The target is a NIPSNAP domain-containing protein from Alphaproteobacteria.

Target sequence: MFVEQRVYTLKPGATPAFLDYYGERGRAVQIGHLGNPVGYYSTEIGPLNQMVMSWYYASLDERTHKRQQLANDPEWMAYLKHAREWVTAQQTTILKPAPFFTEHLQAYIQRGGTHE

Starting minibinder sequence: SREFLNRARQLLQFLFQEVLGGMFVPFEQDKEQELNYFEQNLRQAAQVQYPDADPGQVEEFLGYIERLRGAADPEEFRAIYEEFRATILRYQS

Predicted structure:
Amino acid sequence: MFVEQRVYTLKPGATPAFLDYYGERGRAVQIGHLGNPVGYYSTEIGPLNQMVMSWYYASLDERTHKRQQLANDPEWMAYLKHAREWVTAQQTTILKPAPFFTEHLQAYIQRGGTHE
Amino acid sequence: SREFLNRARQLLQFLFQEVLGGMFVPFEQDKEQELNYFEQNLRQAAQVQYPDADPGQVEEFLGYIERLRGAADPEEFRAIYEEFRATILRYQS
């Protein structure tokens, strides 16, 4: 199992508008391809103007497939056309859960999966 | 080894999606950073995680990374990516 962490740096003051646009135009189509995220955050204190999103995958091949499907969706492409105007930088990291955390993460995912 | 080749394929697929996926950040901004991470990940895989990796294959793959650094535009980058991908798949067959 893996968690993909994506950090987006936004223009100062853009976080509320970005979240509104994502919630209205991007969130549903992204979840439709990737499933529910395991984290959605914005910086309260520290490196400001950052959004952090975390996505679960059973395998890296699953990530490759799901991300390709998302990238080819016309609704997602239309979302990105405007959303990128707020984004100044992005970093993506593939994380492996520590051995002592895997049970907690699996329970979290199974609880979300039972309400989908 | 088979495990090293599979890791190289996974790293290359990650590189393609982050640089050419067209998400939020333009090609020019991401290319150098992602290729630096790719090289670091590939070298560590060969030296630590899969020490039975063929040194000739490692050298060849590092050569592809340098060609990708020299790509002037997304079309040239994609062409080199496809050649690199095909080379990995030939070794896996």
């Amino acid at each position: 199992m893996f968690v993909e962490q994506r950090v987006y740096t936004l223009k100062p003051g853009a976080t509320p508008a970005f979240l509104d646009y994502y919630g209205e135009r991007g969130r549903a189509v992204q979840i439709g391809h990737l499933g529910n995220p395991v984290g959605y955050y914005s910086t309260e204190i520290g490196p400001l103007n950052q959004m952090v999103m975390s996505w679960y995958y059973a395998s890296l091949d699953e990530r490759t497939h799901k991300r390709q499907q998302l990238a080819n969706d016309p609704e997602w492409m239309a979302y990105l056309k405007h959303a990128r105007e707020w984004v100044t930088a992005q970093q993506t990291t593939i994380l492996k859960p520590a051995p002592f955390f895997t049970e907690h993460l699996q329970a979290y995912i199974q609880r979300g999966g039972t309400h989908e | 080894s088979r495990e090293f080749l599979n890791r190289a394929r996974q790293l290359l697929q990650f590189l393609f999606q982050e640089v050419l996926g067209g998400m939020f950040v333009p090609f020019e901004q991401d290319k150098e950073q992602e290729l630096n991470y790719f090289e670091q990940n590939l070298r560590q895989a060969a030296q630590v995680q899969y020490p039975d990796a063929d040194p000739g294959q490692v050298e060849e793959f590092l050569g592809y990374i340098e060609r990708l650094r020299g790509a002037a535009d997304p079309e040239e980058f994609r062409a080199i990516y496809e050649e690199f991908r095909a080379t990995i798949l030939r070794y896996q067959s």

All structures and binding effects here are computed predictions, not measurements.

What does E18R/M23F/D30L do to the starting binder? Its Glu18, in helix 1, forms salt bridges with target Arg6 and Arg63 and hydrogen bonds with Gln90 and Thr92. Binder Met23 rests on target Trp76, while binder Asp30 has no steady partner.

Result: Predicted binding is reduced, and the mutant cannot be placed reliably on the target. An arginine facing two arginines probably causes repulsion, though the other changes may contribute. The starting design remains the parent sequence.

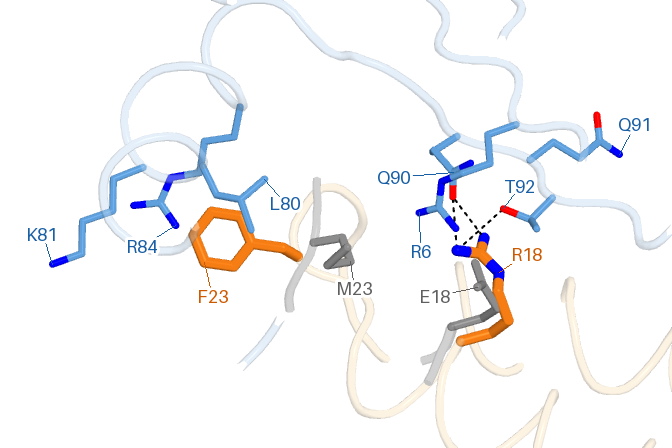
E18R and M23F, with old side chains in gray, new ones in orange, and target residues including Arg6, Leu80 and Thr92 in blue. Here and below, any dashes link polar atoms that lie close in one sampled model; the text counts only contacts that most of the models share.

How does F14Q fare? Binder Phe14, in helix 1, lies against target Arg63, Thr92 and Ile94.

Result: Predicted affinity falls sharply, and no clear binding mode emerges. Polar glutamine likely cannot replace the ring's broad hydrophobic contact.

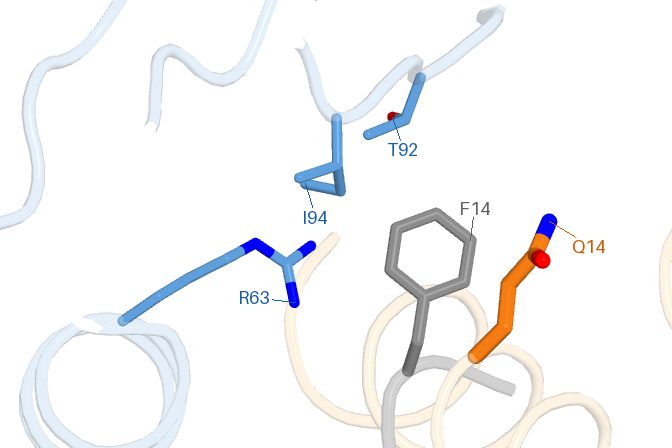
F14Q with target Arg63, Thr92 and Ile94.

What happens with R9N, given that binder Arg9 in helix 1 forms a salt bridge with target Asp61?

Result: Predicted binding is essentially unchanged, and Arg9 stays. Asn9 makes no lasting contact, so the bridge seems to add little, as is common for ion pairs exposed to water.

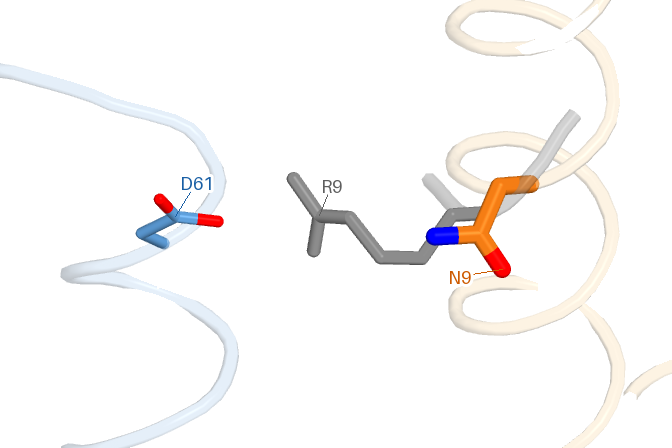
R9N with target Asp61.

What about Y37L, where binder Tyr37 in helix 2 hydrogen bonds to target Gln91?

Result: Predicted affinity holds about level, and Tyr37 stays. Leu37 has no steady hold on the target, suggesting that this hydrogen bond is dispensable.

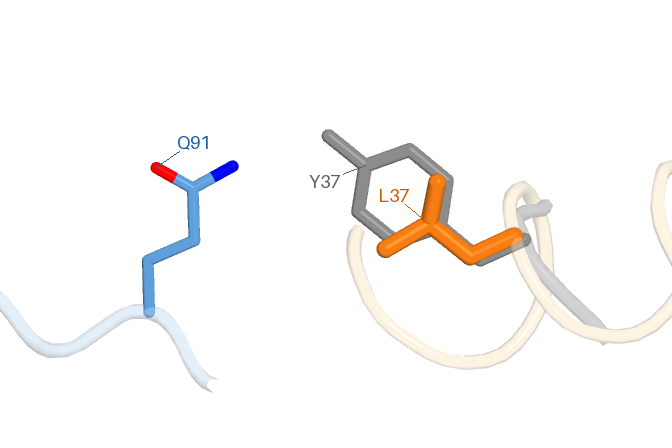
Y37L with target Gln91.

How does the binder's loop respond to G22E/F24L? Gly22 only grazes target Leu80, while Phe24 sits among target Tyr8, Tyr79, Leu80, Ala83, Arg84 and Val87.

Result: Predicted binding is greatly improved, and this mutant becomes the parent sequence. Glu22 forms salt bridges with target Arg6 and Arg67, hydrogen bonds to Trp76, and lies against Trp76 and Leu80. The binder's backbone at positions 22 and 23 hydrogen bonds to target Arg84, and Leu24 still contacts target Tyr8, Leu80, Ala83 and Arg84. Pairing an acid with two arginines is a plausible source of the gain, although the two changes are not tested separately.

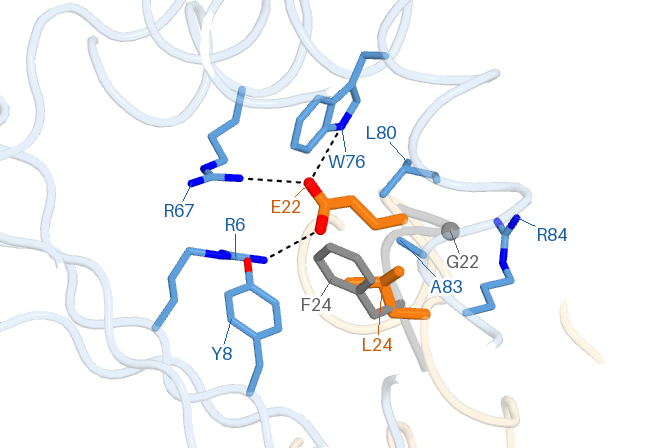
G22E and F24L with target residues including Arg6, Tyr8, Arg67 and Leu80.

What follows from F14W/E18V/Q29H? Binder Phe14 covers target Arg63, Thr92 and Ile94, binder Glu18 pairs with target Arg6 and Arg63, and binder Gln29, in helix 2, hydrogen bonds to the backbone of target Thr88.

Result: The combination is computed to be strongly unfavorable, with no dependable bound structure. Tryptophan may be too bulky and valine cannot form salt bridges, but the loss cannot be assigned to one change.

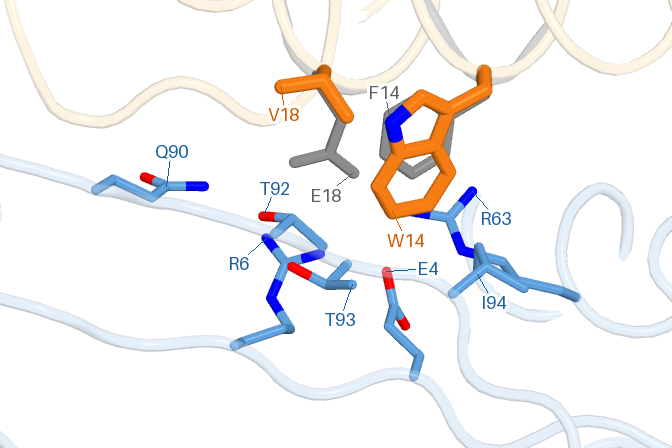
F14W and E18V with target residues including Arg6, Arg63, Thr92 and Ile94.

Which way does Q10M/Q29G go? Binder Gln10, in helix 1, leans on target Leu60, and binder Gln29 bonds to the backbone of target Thr88.

Result: Predicted affinity falls steeply. Met10 keeps the Leu60 contact and binder Leu24 gains one with target Val87, but Gly29 has no steady partner. The lost hydrogen bond, or glycine's tendency to loosen a helix, may be responsible, though a cost from methionine is not excluded.

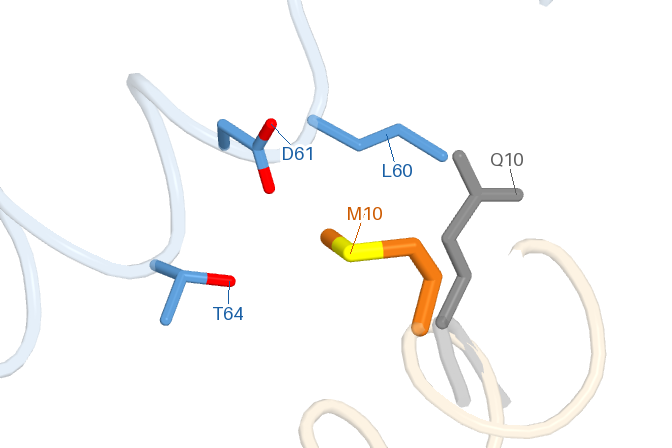
Q10M with target Leu60, Asp61 and Thr64.

What is the effect of Q10I/E22W? Binder Gln10 touches target Leu60, while binder Glu22 bridges target Arg6 and Arg67 beside Trp76 and Leu80.

Result: The pair is predicted to impair binding severely. Ile10 still meets Leu60, and Trp22 spreads over target Arg6, Arg67, Leu70, Ala71 and Trp76, but both salt bridges are gone. Wider packing apparently does not make up for lost charge pairing, although isoleucine may also contribute.

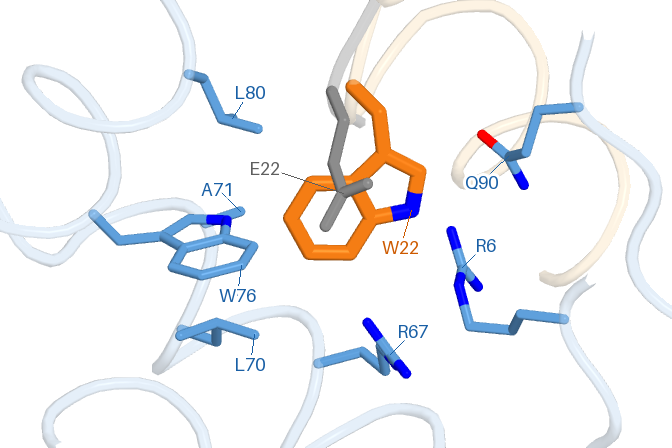
E22W with target residues including Arg6, Arg67, Leu70 and Trp76.

What does E22K do, putting a positive charge where binder Glu22 meets target Arg6 and Arg67?

Result: Predicted binding is greatly reduced. Lys22 contacts target Gln90 instead of the arginines, and binder Gln33 loses its hydrogen bond to the Gln90 backbone. New packing by binder Met23 and Leu24 does not compensate. This single change supports the inference that the site favors a negative charge.

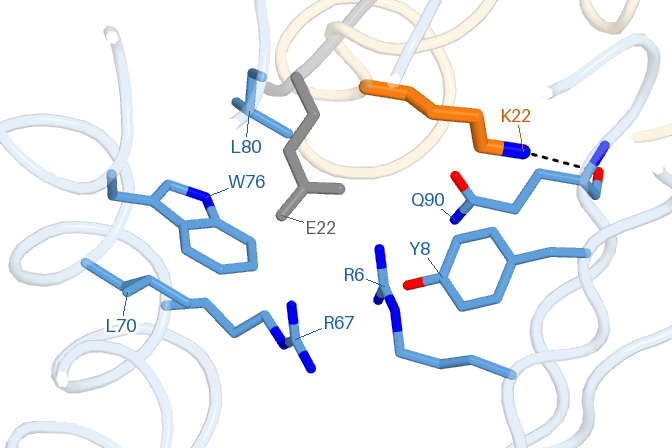
E22K with target residues including Arg6, Arg67 and Gln90.

How do the two aspartates of E22D/L24D suit the binder's loop? Glu22 reaches target Arg6 and Arg67, and Leu24 nestles against target Tyr8, Leu80, Ala83 and Arg84.

Result: Predicted affinity falls a long way. Asp22 keeps only the Arg67 bridge, Asp24 merely brushes target Arg84 and Val87, and binder Gln29 loses its bond to target Thr88. Aspartate is probably too short at position 22 and too polar at 24, though each one's share is unknown.

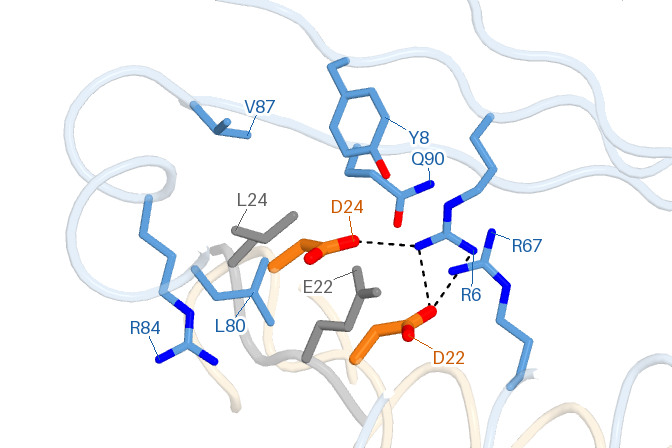
E22D and L24D with target residues including Arg6, Arg67, Arg84 and Val87.

What comes of F14A/L24F/V25L? Binder Phe14 rests on target Arg63, Thr92 and Ile94. In the binder's loop, Leu24 occupies the patch around target Tyr8 and Leu80, and Val25 touches target Ala89.

Result: This mutant is computed to be highly unfavorable, and its position on the target is uncertain. Since the starting design accommodates Phe24, and F14Q alone is costly, losing the ring at position 14 is the likeliest cause, though it is not isolated here.

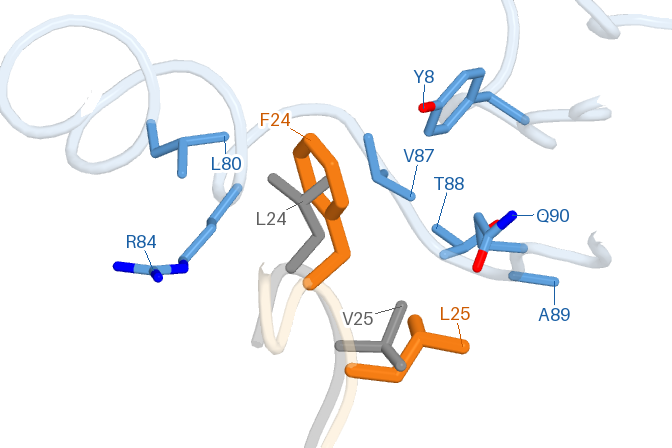
L24F and V25L with target residues including Tyr8, Leu80, Val87 and Ala89.

How does D30Q turn out? Binder Asp30, in helix 2, makes only glancing contact with target Gln90.

Result: Predicted affinity rises, and Gln30 joins the parent sequence. It too only skims Gln90, but contacts shift in the binder's loop. Glu22 now touches and hydrogen bonds to target Tyr8, giving up Trp76 and its backbone bond to Arg84, while Leu24 reaches target Val87. Removing a charge may let the loop settle differently, but the contacts at position 30 do not explain the gain.

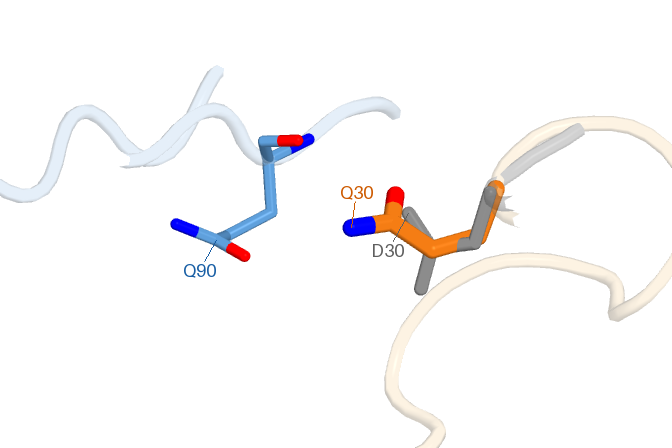
D30Q with target Gln90.

What does A8V/S93Q bring? Neither binder Ala8, in helix 1, nor Ser93, at the chain's end, has a steady target contact.

Result: Predicted binding is about unchanged, and neither change is kept. Val8 and Gln93 also stay clear of the target, which probably explains the lack of effect.

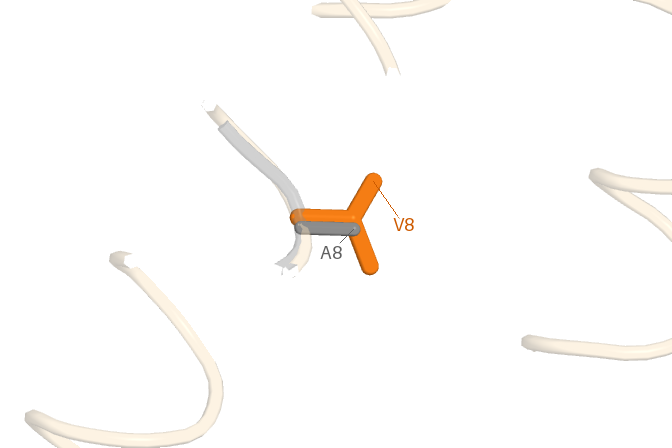
A8V, with no target residue near enough to draw.

And what of Q13D/L15A/I80V? Binder Gln13, in helix 1, lies against target Thr64, while binder Leu15 in the same helix and Ile80 in helix 4 have no consistent target partners.

Result: The trio is predicted to improve binding and enters the parent sequence. Asp13 still touches Thr64, and Ala15 and Val80 remain off the interface, so the contacts offer no explanation. Altered charge or packing within the binder is a possible cause.

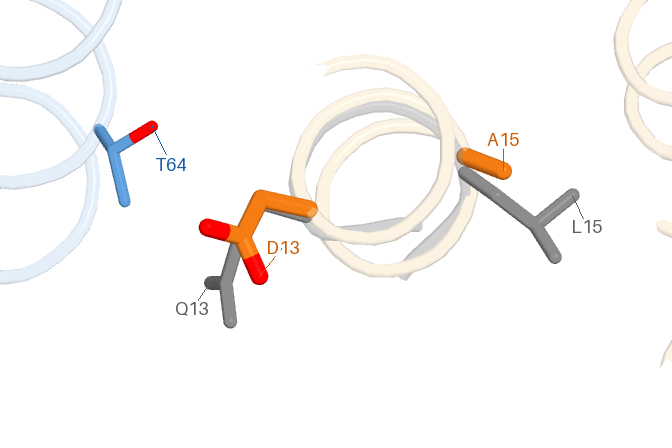
Q13D and L15A with target Thr64.

What happens when Y37R replaces the binder tyrosine that hydrogen bonds to target Gln91?

Result: The change is computed to be roughly neutral and is not carried forward. Arg37 bonds to the backbone of target Thr92 instead. Together with Y37L, this suggests a tolerant position.

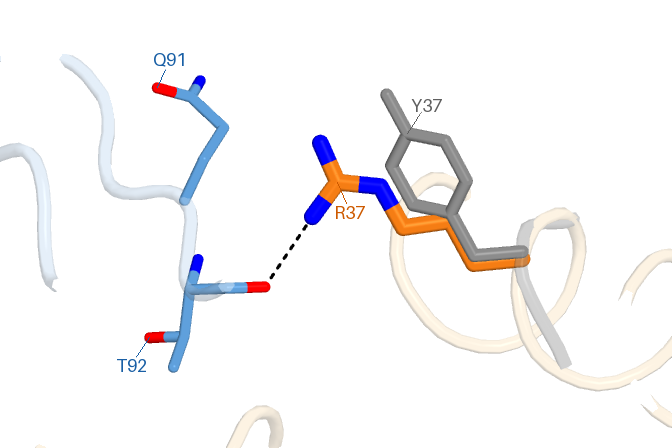
Y37R with target Gln91 and Thr92.

How does Q10L fare where binder Gln10 meets target Leu60?

Result: Predicted binding is nearly unchanged, so Gln10 stays. Leu10 keeps the same contact, and binder Asp13 now lies near the like-charged target Asp61. Extra hydrophobicity here seems to offer no net benefit.

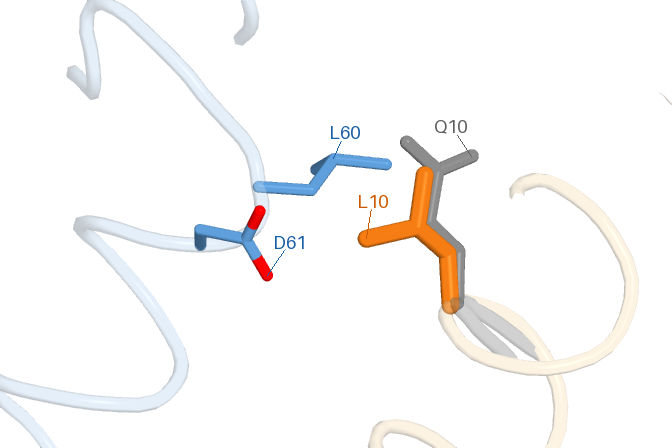
Q10L with target Leu60 and Asp61.

What is the effect of F14L/Q17N/Y37L? Binder Phe14 covers target Arg63, Thr92 and Ile94. Binder Gln17, also in helix 1, hydrogen bonds to target Arg63 and the Thr64 backbone, and binder Tyr37 bonds to target Gln91.

Result: Predicted affinity falls, and the parent sequence stands. Leu14 reaches only Ile94, Asn17 just grazes target Arg63, Thr64 and Gln68, and Leu37 loses Gln91, which binder Gln33 picks up. Because Y37L alone is neutral in the starting design, the shorter side chains at 14 and 17 are the likelier causes.

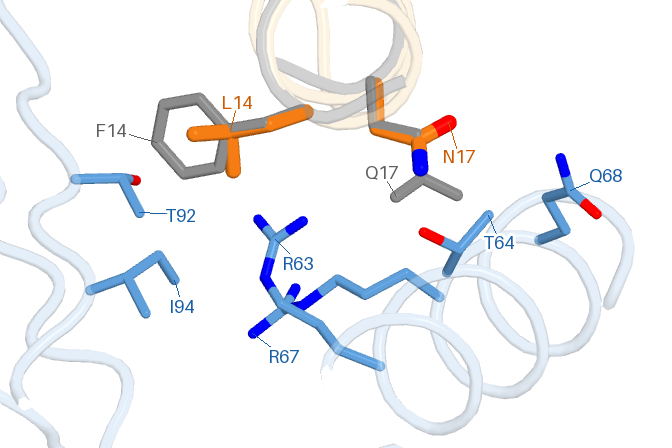
F14L and Q17N with target residues including Arg63, Thr64, Thr92 and Ile94.

The best design in the series carries Q13D/L15A/G22E/F24L/D30Q/I80V. Its predicted binding is greatly improved over the start, and its interface is modeled with confidence.

Final sequence: SREFLNRARQLLDFAFQEVLGEMLVPFEQQKEQELNYFEQNLRQAAQVQYPDADPGQVEEFLGYIERLRGAADPEEFRAVYEEFRATILRYQS

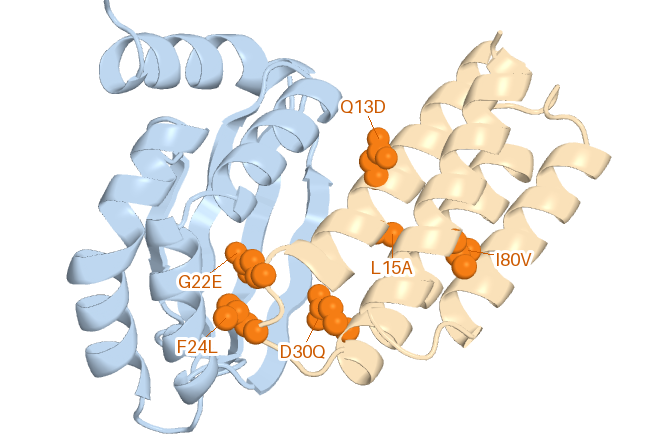
The final complex, with the target in pale blue, the binder in pale orange, and side chains that differ from the start as orange spheres.

The predictions favor a binder that meets this target's arginines with acids long enough to reach them. Binder Glu22 pairs with target Arg6 and Arg67, and binder Glu18 with target Arg6 and Arg63. Every mutant that replaces either has reduced predicted binding, although only position 22 is tested alone.

They also favor two hydrophobic anchors: phenylalanine at binder position 14, against target Arg63, Thr92 and Ile94, and a nonpolar residue such as leucine at 24, against target Tyr8, Leu80 and their neighbors. Glutamines at binder positions 17 and 29 hydrogen bond to the target's backbone and appear worth keeping, on the evidence of combined changes. At binder position 30, neutral glutamine is favored over aspartate, and in the final model it hydrogen bonds to target Gln90. Q13D/L15A/I80V is favorable as a set, for unclear reasons, while binder positions 9, 10 and 37 tolerate the single changes tried.

The predictions argue against positive charge at binder positions 18 and 22, a shorter or bulkier residue at 22, a small or polar one at 14, an acid at 24, and glycine at 29.